The surface this nanobody came to cover was made of two helical stretches and a short loop, on a DUF5611 domain-containing protein from Euryarchaeota.

The target sequence was: MKVSKAFYPTSCKHILGDSISEYKFKRGFKPETERIKNVLEEVFQVEPQNDGDKLVIQYGAIKELKAWVENKKLFVETRSDLSVKDQDVILDTNKKFRDFLEEATGYTAKERLKMAKKEVSGEEK

The starting nanobody was: QLQLVESGGGLVQAGGSMRLSCAASRNIYMFSMGWHRQAPGKQRELVAKIRVRKTDYADSVKGRFTISRDNTKNTVYLQMNSLKVEDTAVYYCAAESKSRGEYYWGQGTQVTVSS

Folding the sequences together gives this model.
Amino acid sequence: MKVSKAFYPTSCKHILGDSISEYKFKRGFKPETERIKNVLEEVFQVEPQNDGDKLVIQYGAIKELKAWVENKKLFVETRSDLSVKDQDVILDTNKKFRDFLEEATGYTAKERLKMAKKEVSGEEK
Amino acid sequence: QLQLVESGGGLVQAGGSMRLSCAASRNIYMFSMGWHRQAPGKQRELVAKIRVRKTDYADSVKGRFTISRDNTKNTVYLQMNSLKVEDTAVYYCAAESKSRGEYYWGQGTQVTVSS
Repeated sequence: MKVSKAFYPTSCKHILGDSISEYKFKRGFKPETERIKNVLEEVFQVEPQNDGDKLVIQYGAIKELKAWVENKKLFVETRSDLSVKDQDVILDTNKKFRDFLEEATGYTAKERLKMAKKEVSGEEK
Repeated sequence: QLQLVESGGGLVQAGGSMRLSCAASRNIYMFSMGWHRQAPGKQRELVAKIRVRKTDYADSVKGRFTISRDNTKNTVYLQMNSLKVEDTAVYYCAAESKSRGEYYWGQGTQVTVSS
């Protein structure tokens, strides 16, 4: 299992291939599994399954999304359903995934991209 | 800041049918929508709840009541068939987002079932 940043910037409109990404929580967004479960349910309109401490859903072009909280960060693992060719389904899936990250972490895609650029280039702090 | 307005209540004879509507002032996509009722001298109880994929009903109304939603009209419906005198209550529309900690209620509409 790779625990790393996504291969591509978070502003990408397409679901990345199989990957594990970690995300910080904005102040006021508690790193609690039950809250993440509620966000998944409300954004994707599905009931998450449990796989140990991880929450699991399927939606649109995502064959499997696993989400869990560890060390006060959100971890998300995705597996794409490459058989999905319908562009409307793909676009809807990508929008829902961005909505999920924003609701869960409190950061927009733009803010996450800015944070990622800082981490790559900034050695000052 | 979400307003809910119920309509469609009134007087109906036992065995009759009635449809309640709940108009929401904004997009209800992320909300779990529901109907609750409160009879005189009783606690408010959940009657029906709807998410995009799932509906839930109180045992006392299963098979008789149907909840549905039209997201394009931001409206939720409660179709009530085979009404009984014990269905007499004020019916309230509710919207819930647990992730946002948001809960909204309408003012209610009276349903009176006469024998």

On the target, the helical part ran from R35 to V43 and from K95 to E103, and the loop held Q45, V46 and E47. Positions are counted straight along each chain, with no antibody numbering scheme. Every structure and every change in binding here was predicted by a model, and none was measured.

We began with S97->R in the nanobody's CDR3, which came out far ahead of the start in the prediction. The starting design could not be placed reliably on the target, whereas R97 formed salt bridges with target E42 and E103. A long, positive side chain probably reached two carboxylates that serine could not. This variant became the current lead.

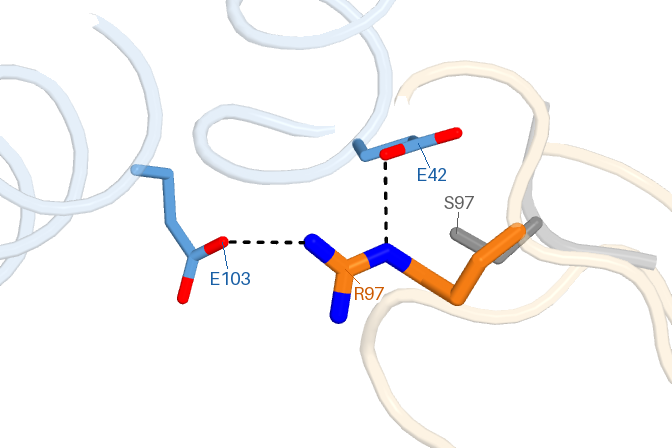
S97->R is shown with target E42 and E103, the old side chain in gray, the new one in orange and target residues in blue. These views use one predicted model apiece and draw its polar contacts as dashes; the text goes by what most predictions agree on, which may be fewer bonds.

Round two paired Y29->N in CDR1 with S99->G in CDR3, and was computed to be strongly unfavorable. Y29 had rested against target V43, Q45 and K96, hydrogen bonding to the first two. S99 had touched target N38 and V39 and hydrogen bonded to E42. With both replaced, no dependable complex emerged, and neither replacement could be blamed alone.

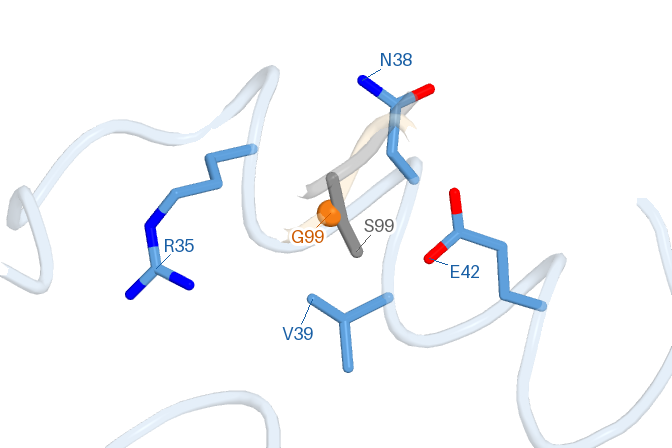
S99->G is shown beside target R35, N38, V39 and E42.

Next, S99->Y fell far behind the current lead in the prediction. Serine had nestled against target N38, V39 and E42, but the tyrosine variant found no settled position. The ring was probably too large for a spot so close to the helix.

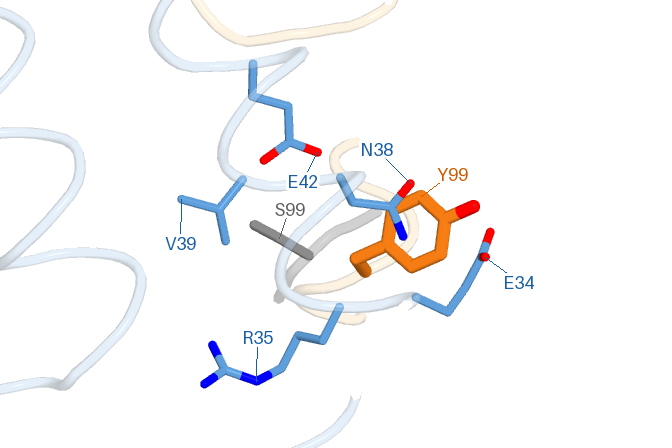
S99->Y is overlaid on the earlier pose, near target N38, V39 and E42.

R97->K together with S99->G was computed to be unfavorable. K97 kept the salt bridge to target E103 but lost the one to E42. G99 made backbone hydrogen bonds to target R35 and E42, while giving up serine's packing. New contacts from binder M30 and R100 apparently did not compensate, and the pair was dropped.

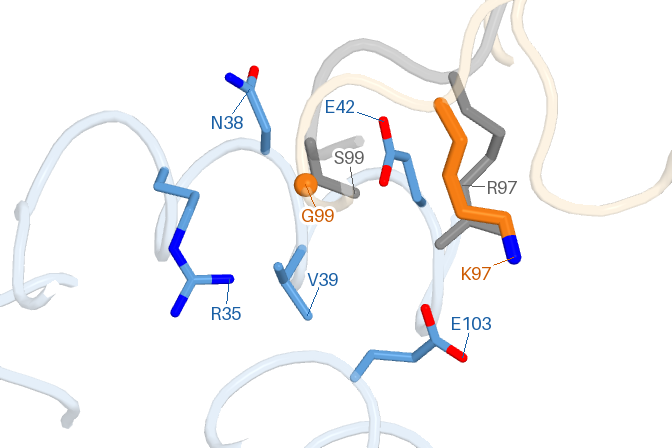
R97->K and S99->G appear with target R35, N38, V39, E42 and E103.

In round five, M30->R in CDR1 came out behind in the prediction. Methionine had lain against target E42 and V43. Arginine gained a salt bridge to target D99, but left V43 and approached the positive K95. Those costs may have outweighed the new ion pair in this setting.

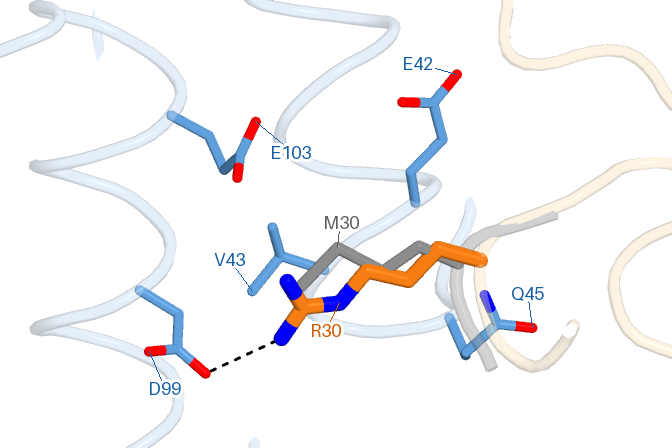
M30->R is drawn with target E42, V43, D99 and E103.

Round six combined M30->R with R53->Q in CDR2, and this was computed to be favorable. Here R30 kept methionine's contacts with target E42 and V43 and bridged to D99 and E103, though it was still near K95. Binder R51 gained a salt bridge to target E42, and V52 gained contact with E41. Only R53->Q separated this variant from the previous one, yet both residues merely grazed target Q45, so that position's own contacts did not explain the reversal. Both replacements entered the current lead.

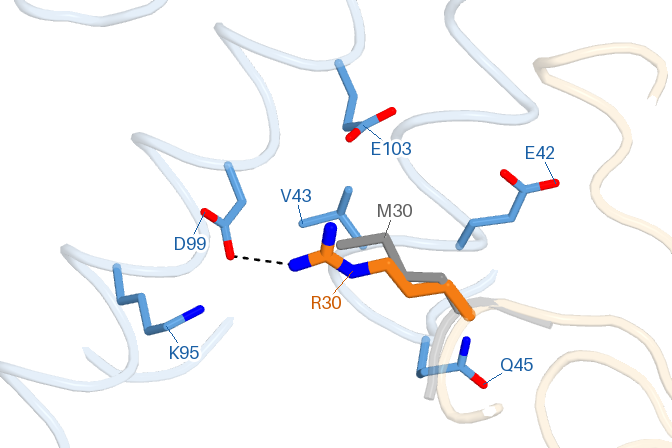
M30->R is shown among target E42, V43, K95, D99 and E103.

V52->G with D56->N, both in CDR2, landed far behind in the prediction. Valine had covered target E41, Q45 and V46, whereas glycine offered just a backbone hydrogen bond to Q45, and binder R51 lost its bridge to target E42. Position 56 had no lasting contact either way. Lost packing was the likelier cause, although the replacements were not tested separately.

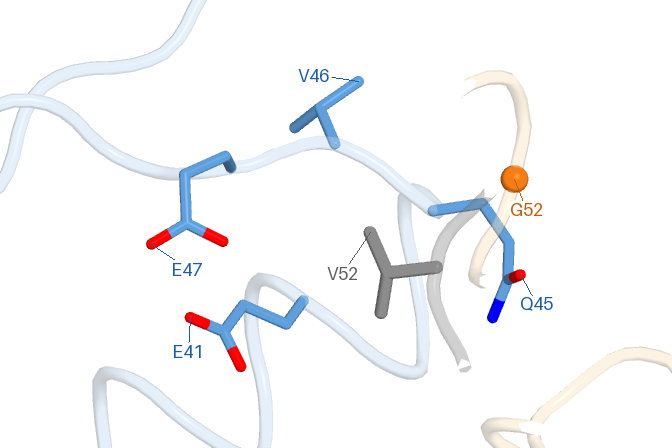
V52->G is shown against target E41, Q45, V46 and E47.

Then came Y29->T with K98->S, computed to be highly unfavorable. Y29 had leaned on target Q45 and K96, and K98 on target N38, with backbone hydrogen bonds to Q45 and E42 respectively. The variant could not be docked with any certainty. Shortening both side chains may have removed support from two loops at once.

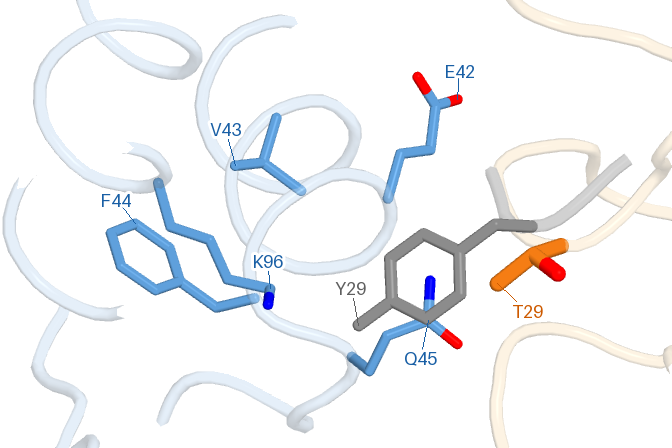
Y29->T appears beside target V43, F44, Q45 and K96.

In round nine, Y29->I and V52->L came out ahead in the prediction. I29 kept the packing and backbone hydrogen bond at target Q45 while letting go of K96. L52 touched target E41 and Q45, without valine's contact to V46. Aliphatic side chains plausibly suited the carbon stems of those polar residues, but no new contact accounted for the gain. The two were carried forward together.

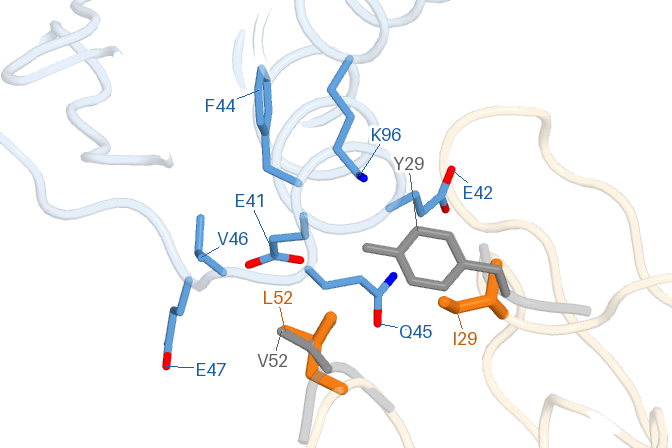
Y29->I and V52->L are drawn with target E41, Q45, V46 and K96.

R30->M plus L52->R was computed to be very unfavorable against this new lead. R30 had paired with target D99, and L52 had packed against target E41 and Q45. Afterwards there was no trustworthy arrangement to inspect. The lost salt bridge, the added charge at a packing position, or both could have been responsible.

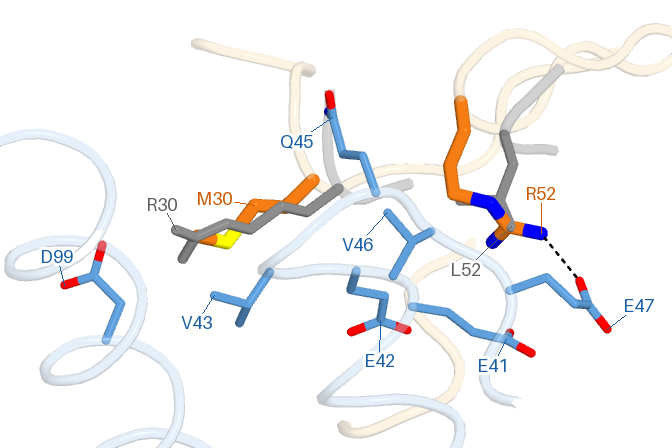
R30->M and L52->R are shown with target E41, E42, Q45 and D99.

With S99->A, the prediction came out about level. Alanine retained the packing on target N38 and V39 and the backbone hydrogen bond to E42, losing the hydroxyl's bond. Elsewhere, binder R100 gained packing on target E103, and I29 lost its packing on Q45. Small size seemed to matter more than the hydroxyl. The current lead kept serine.

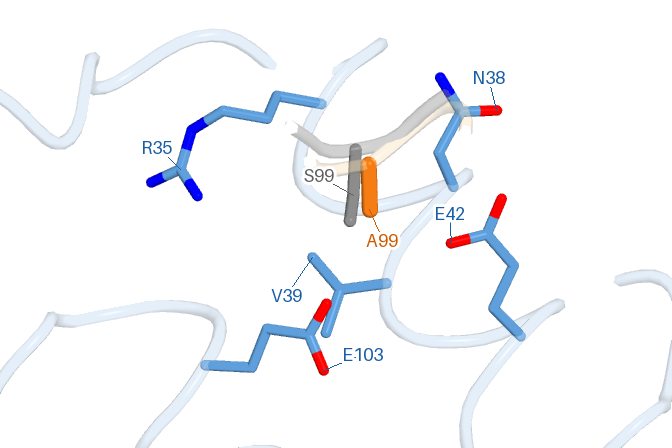
S99->A is shown near target N38, V39, E42 and E103.

Round twelve, K98->H with S99->Y, trailed far behind in the prediction. The original residues had both touched target N38 and hydrogen bonded to E42 through their backbones, and the variant had no clear placement. Tyrosine alone had already done similar damage, so we learned little about histidine.

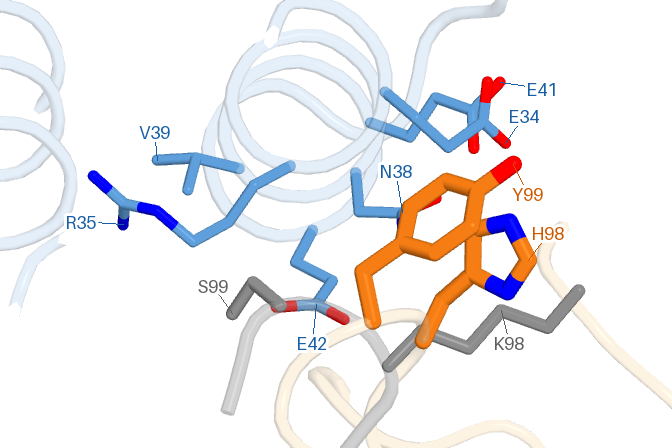
K98->H and S99->Y are overlaid on the earlier pose, beside target N38, V39 and E42.

R51->K, in CDR2, was computed to be unfavorable. Arginine had bridged target E41 and E42, while lysine reached only E41, and binder R97 also lost its packing on E42. Since the charge was unchanged, the likely difference was arginine's broad guanidinium group, which can engage two carboxylates.

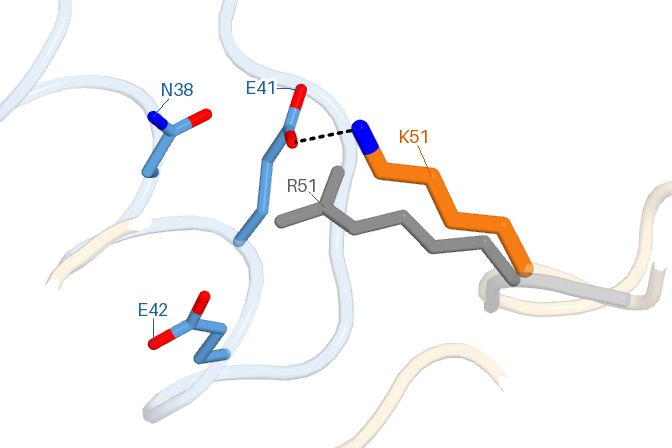
R51->K is drawn with target N38, E41 and E42.

S99->R put the design far behind in the prediction. Serine's close fit against target N38, V39 and E42 gave way to an uncertain complex. Even beside a glutamate, a positive charge apparently could not make up for excess bulk.

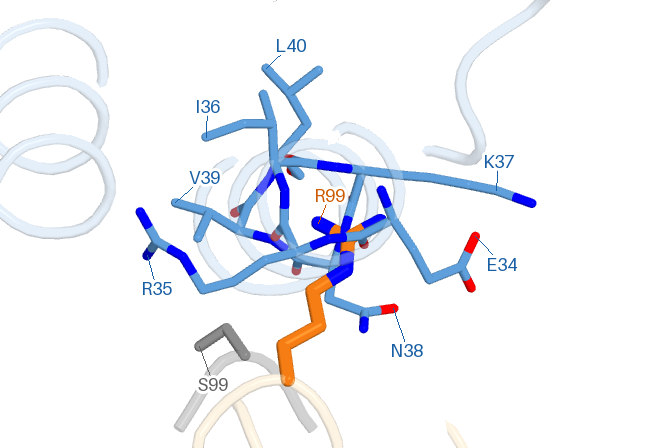
S99->R is overlaid on the earlier pose, along target residues E34 to L40.

In round fifteen, R97->S and S99->D were computed to be strongly unfavorable. The first removed the salt bridges to target E42 and E103, and the second put a negative charge where serine had bonded to E42. No reliable pose remained. Because the start also carried S97 and lacked one, the reversion alone might have been enough.

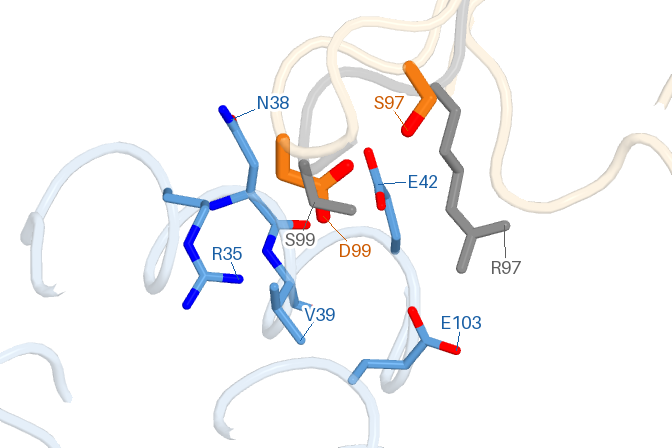
R97->S and S99->D are overlaid on the earlier pose, with target N38, E42 and E103.

R30->Y alongside S99->Y came out far behind in the prediction. Arginine had bridged to target D99 and serine had fitted against target N38 and V39, but the double variant could not be positioned convincingly. Tyrosine at binder position 99 again obscured whatever its partner contributed.

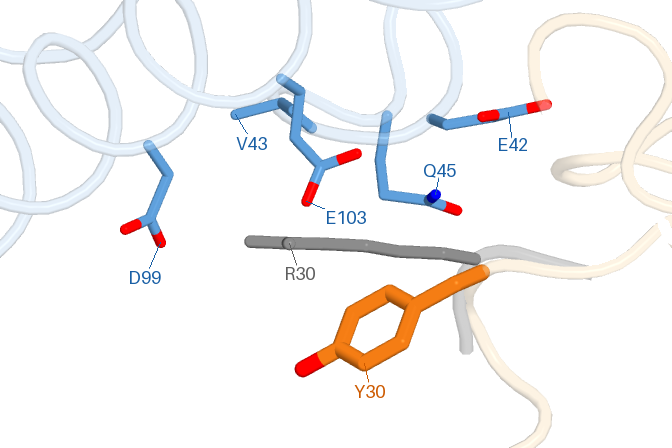
R30->Y is overlaid on the earlier pose, near target E42, V43, D99 and E103.

R51->S with R97->Y was computed to be unfavorable. S51 made no stable contact in place of the bridges to target E41 and E42. Y97 still lay against E42, but the bridges to E42 and E103 were gone. The complex nevertheless persisted, suggesting that bulk at position 97 did part of arginine's job.

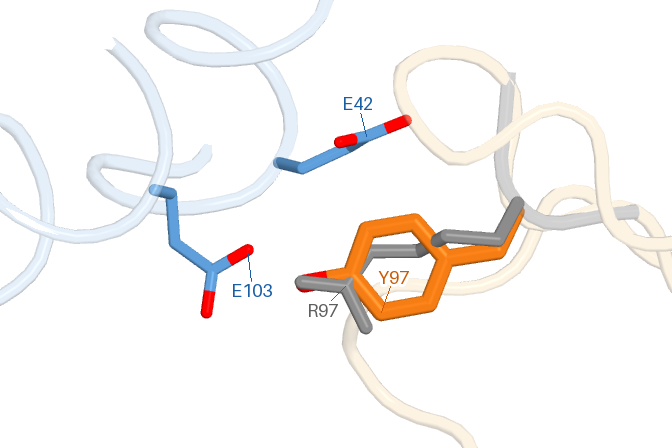
R97->Y is shown with target E42 and E103.

L52->H dropped far behind in the prediction. Leucine had touched target E41 and Q45, and histidine kept only Q45. The losses spread: binder I29 stopped packing on target Q45, R30 left V43, and R51 lost its bridge to E42. A flat, polar ring may have shifted how the whole nanobody sat.

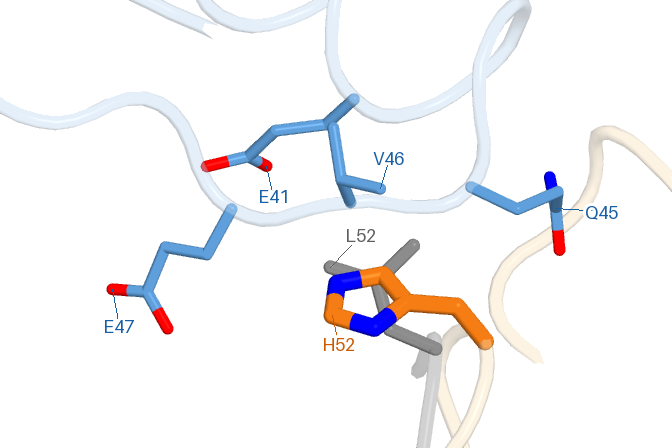
L52->H appears against target E41, Q45, V46 and E47.

The best design overall was therefore the one from round nine, carrying Y29->I, M30->R, V52->L, R53->Q and S97->R. It came out far ahead of the start in the prediction, with a confidently modelled interface.

Its sequence was: QLQLVESGGGLVQAGGSMRLSCAASRNIIRFSMGWHRQAPGKQRELVAKIRLQKTDYADSVKGRFTISRDNTKNTVYLQMNSLKVEDTAVYYCAAERKSRGEYYWGQGTQVTVSS

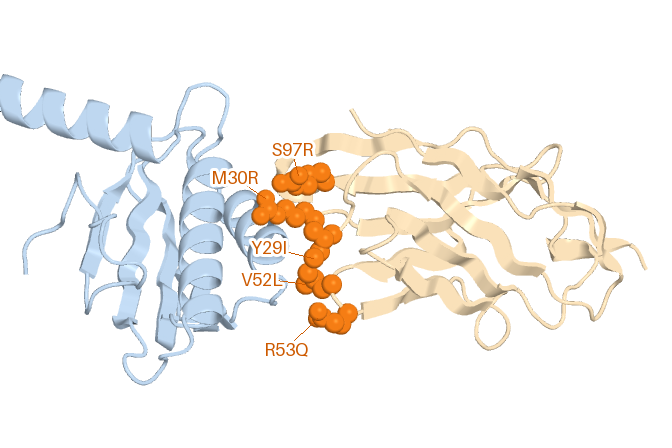
The whole final complex is shown with the target in pale blue, the binder in pale orange and side chains that differ from the start as orange spheres.

So what did this target want from a binder? The predictions favored arginines around its acidic patch: binder R97 spanning target E42 and E103, and R51 spanning E41 and E42, where lysine did less well. Binder R30 reached target D99, but was favored only in the company of Q53. Binder K54 and R100 added salt bridges to target E47 and E103, though neither was varied.

Between the charges, the predictions favored a close fit: an aliphatic residue at binder position 52 against target E41 and Q45, best as leucine paired with I29, and serine or alanine at position 99, whose backbone joined that of K98 in bonding to target E42. They argued against bulky residues at 99, histidine and probably glycine at 52, and giving up the arginines that converged on target E42.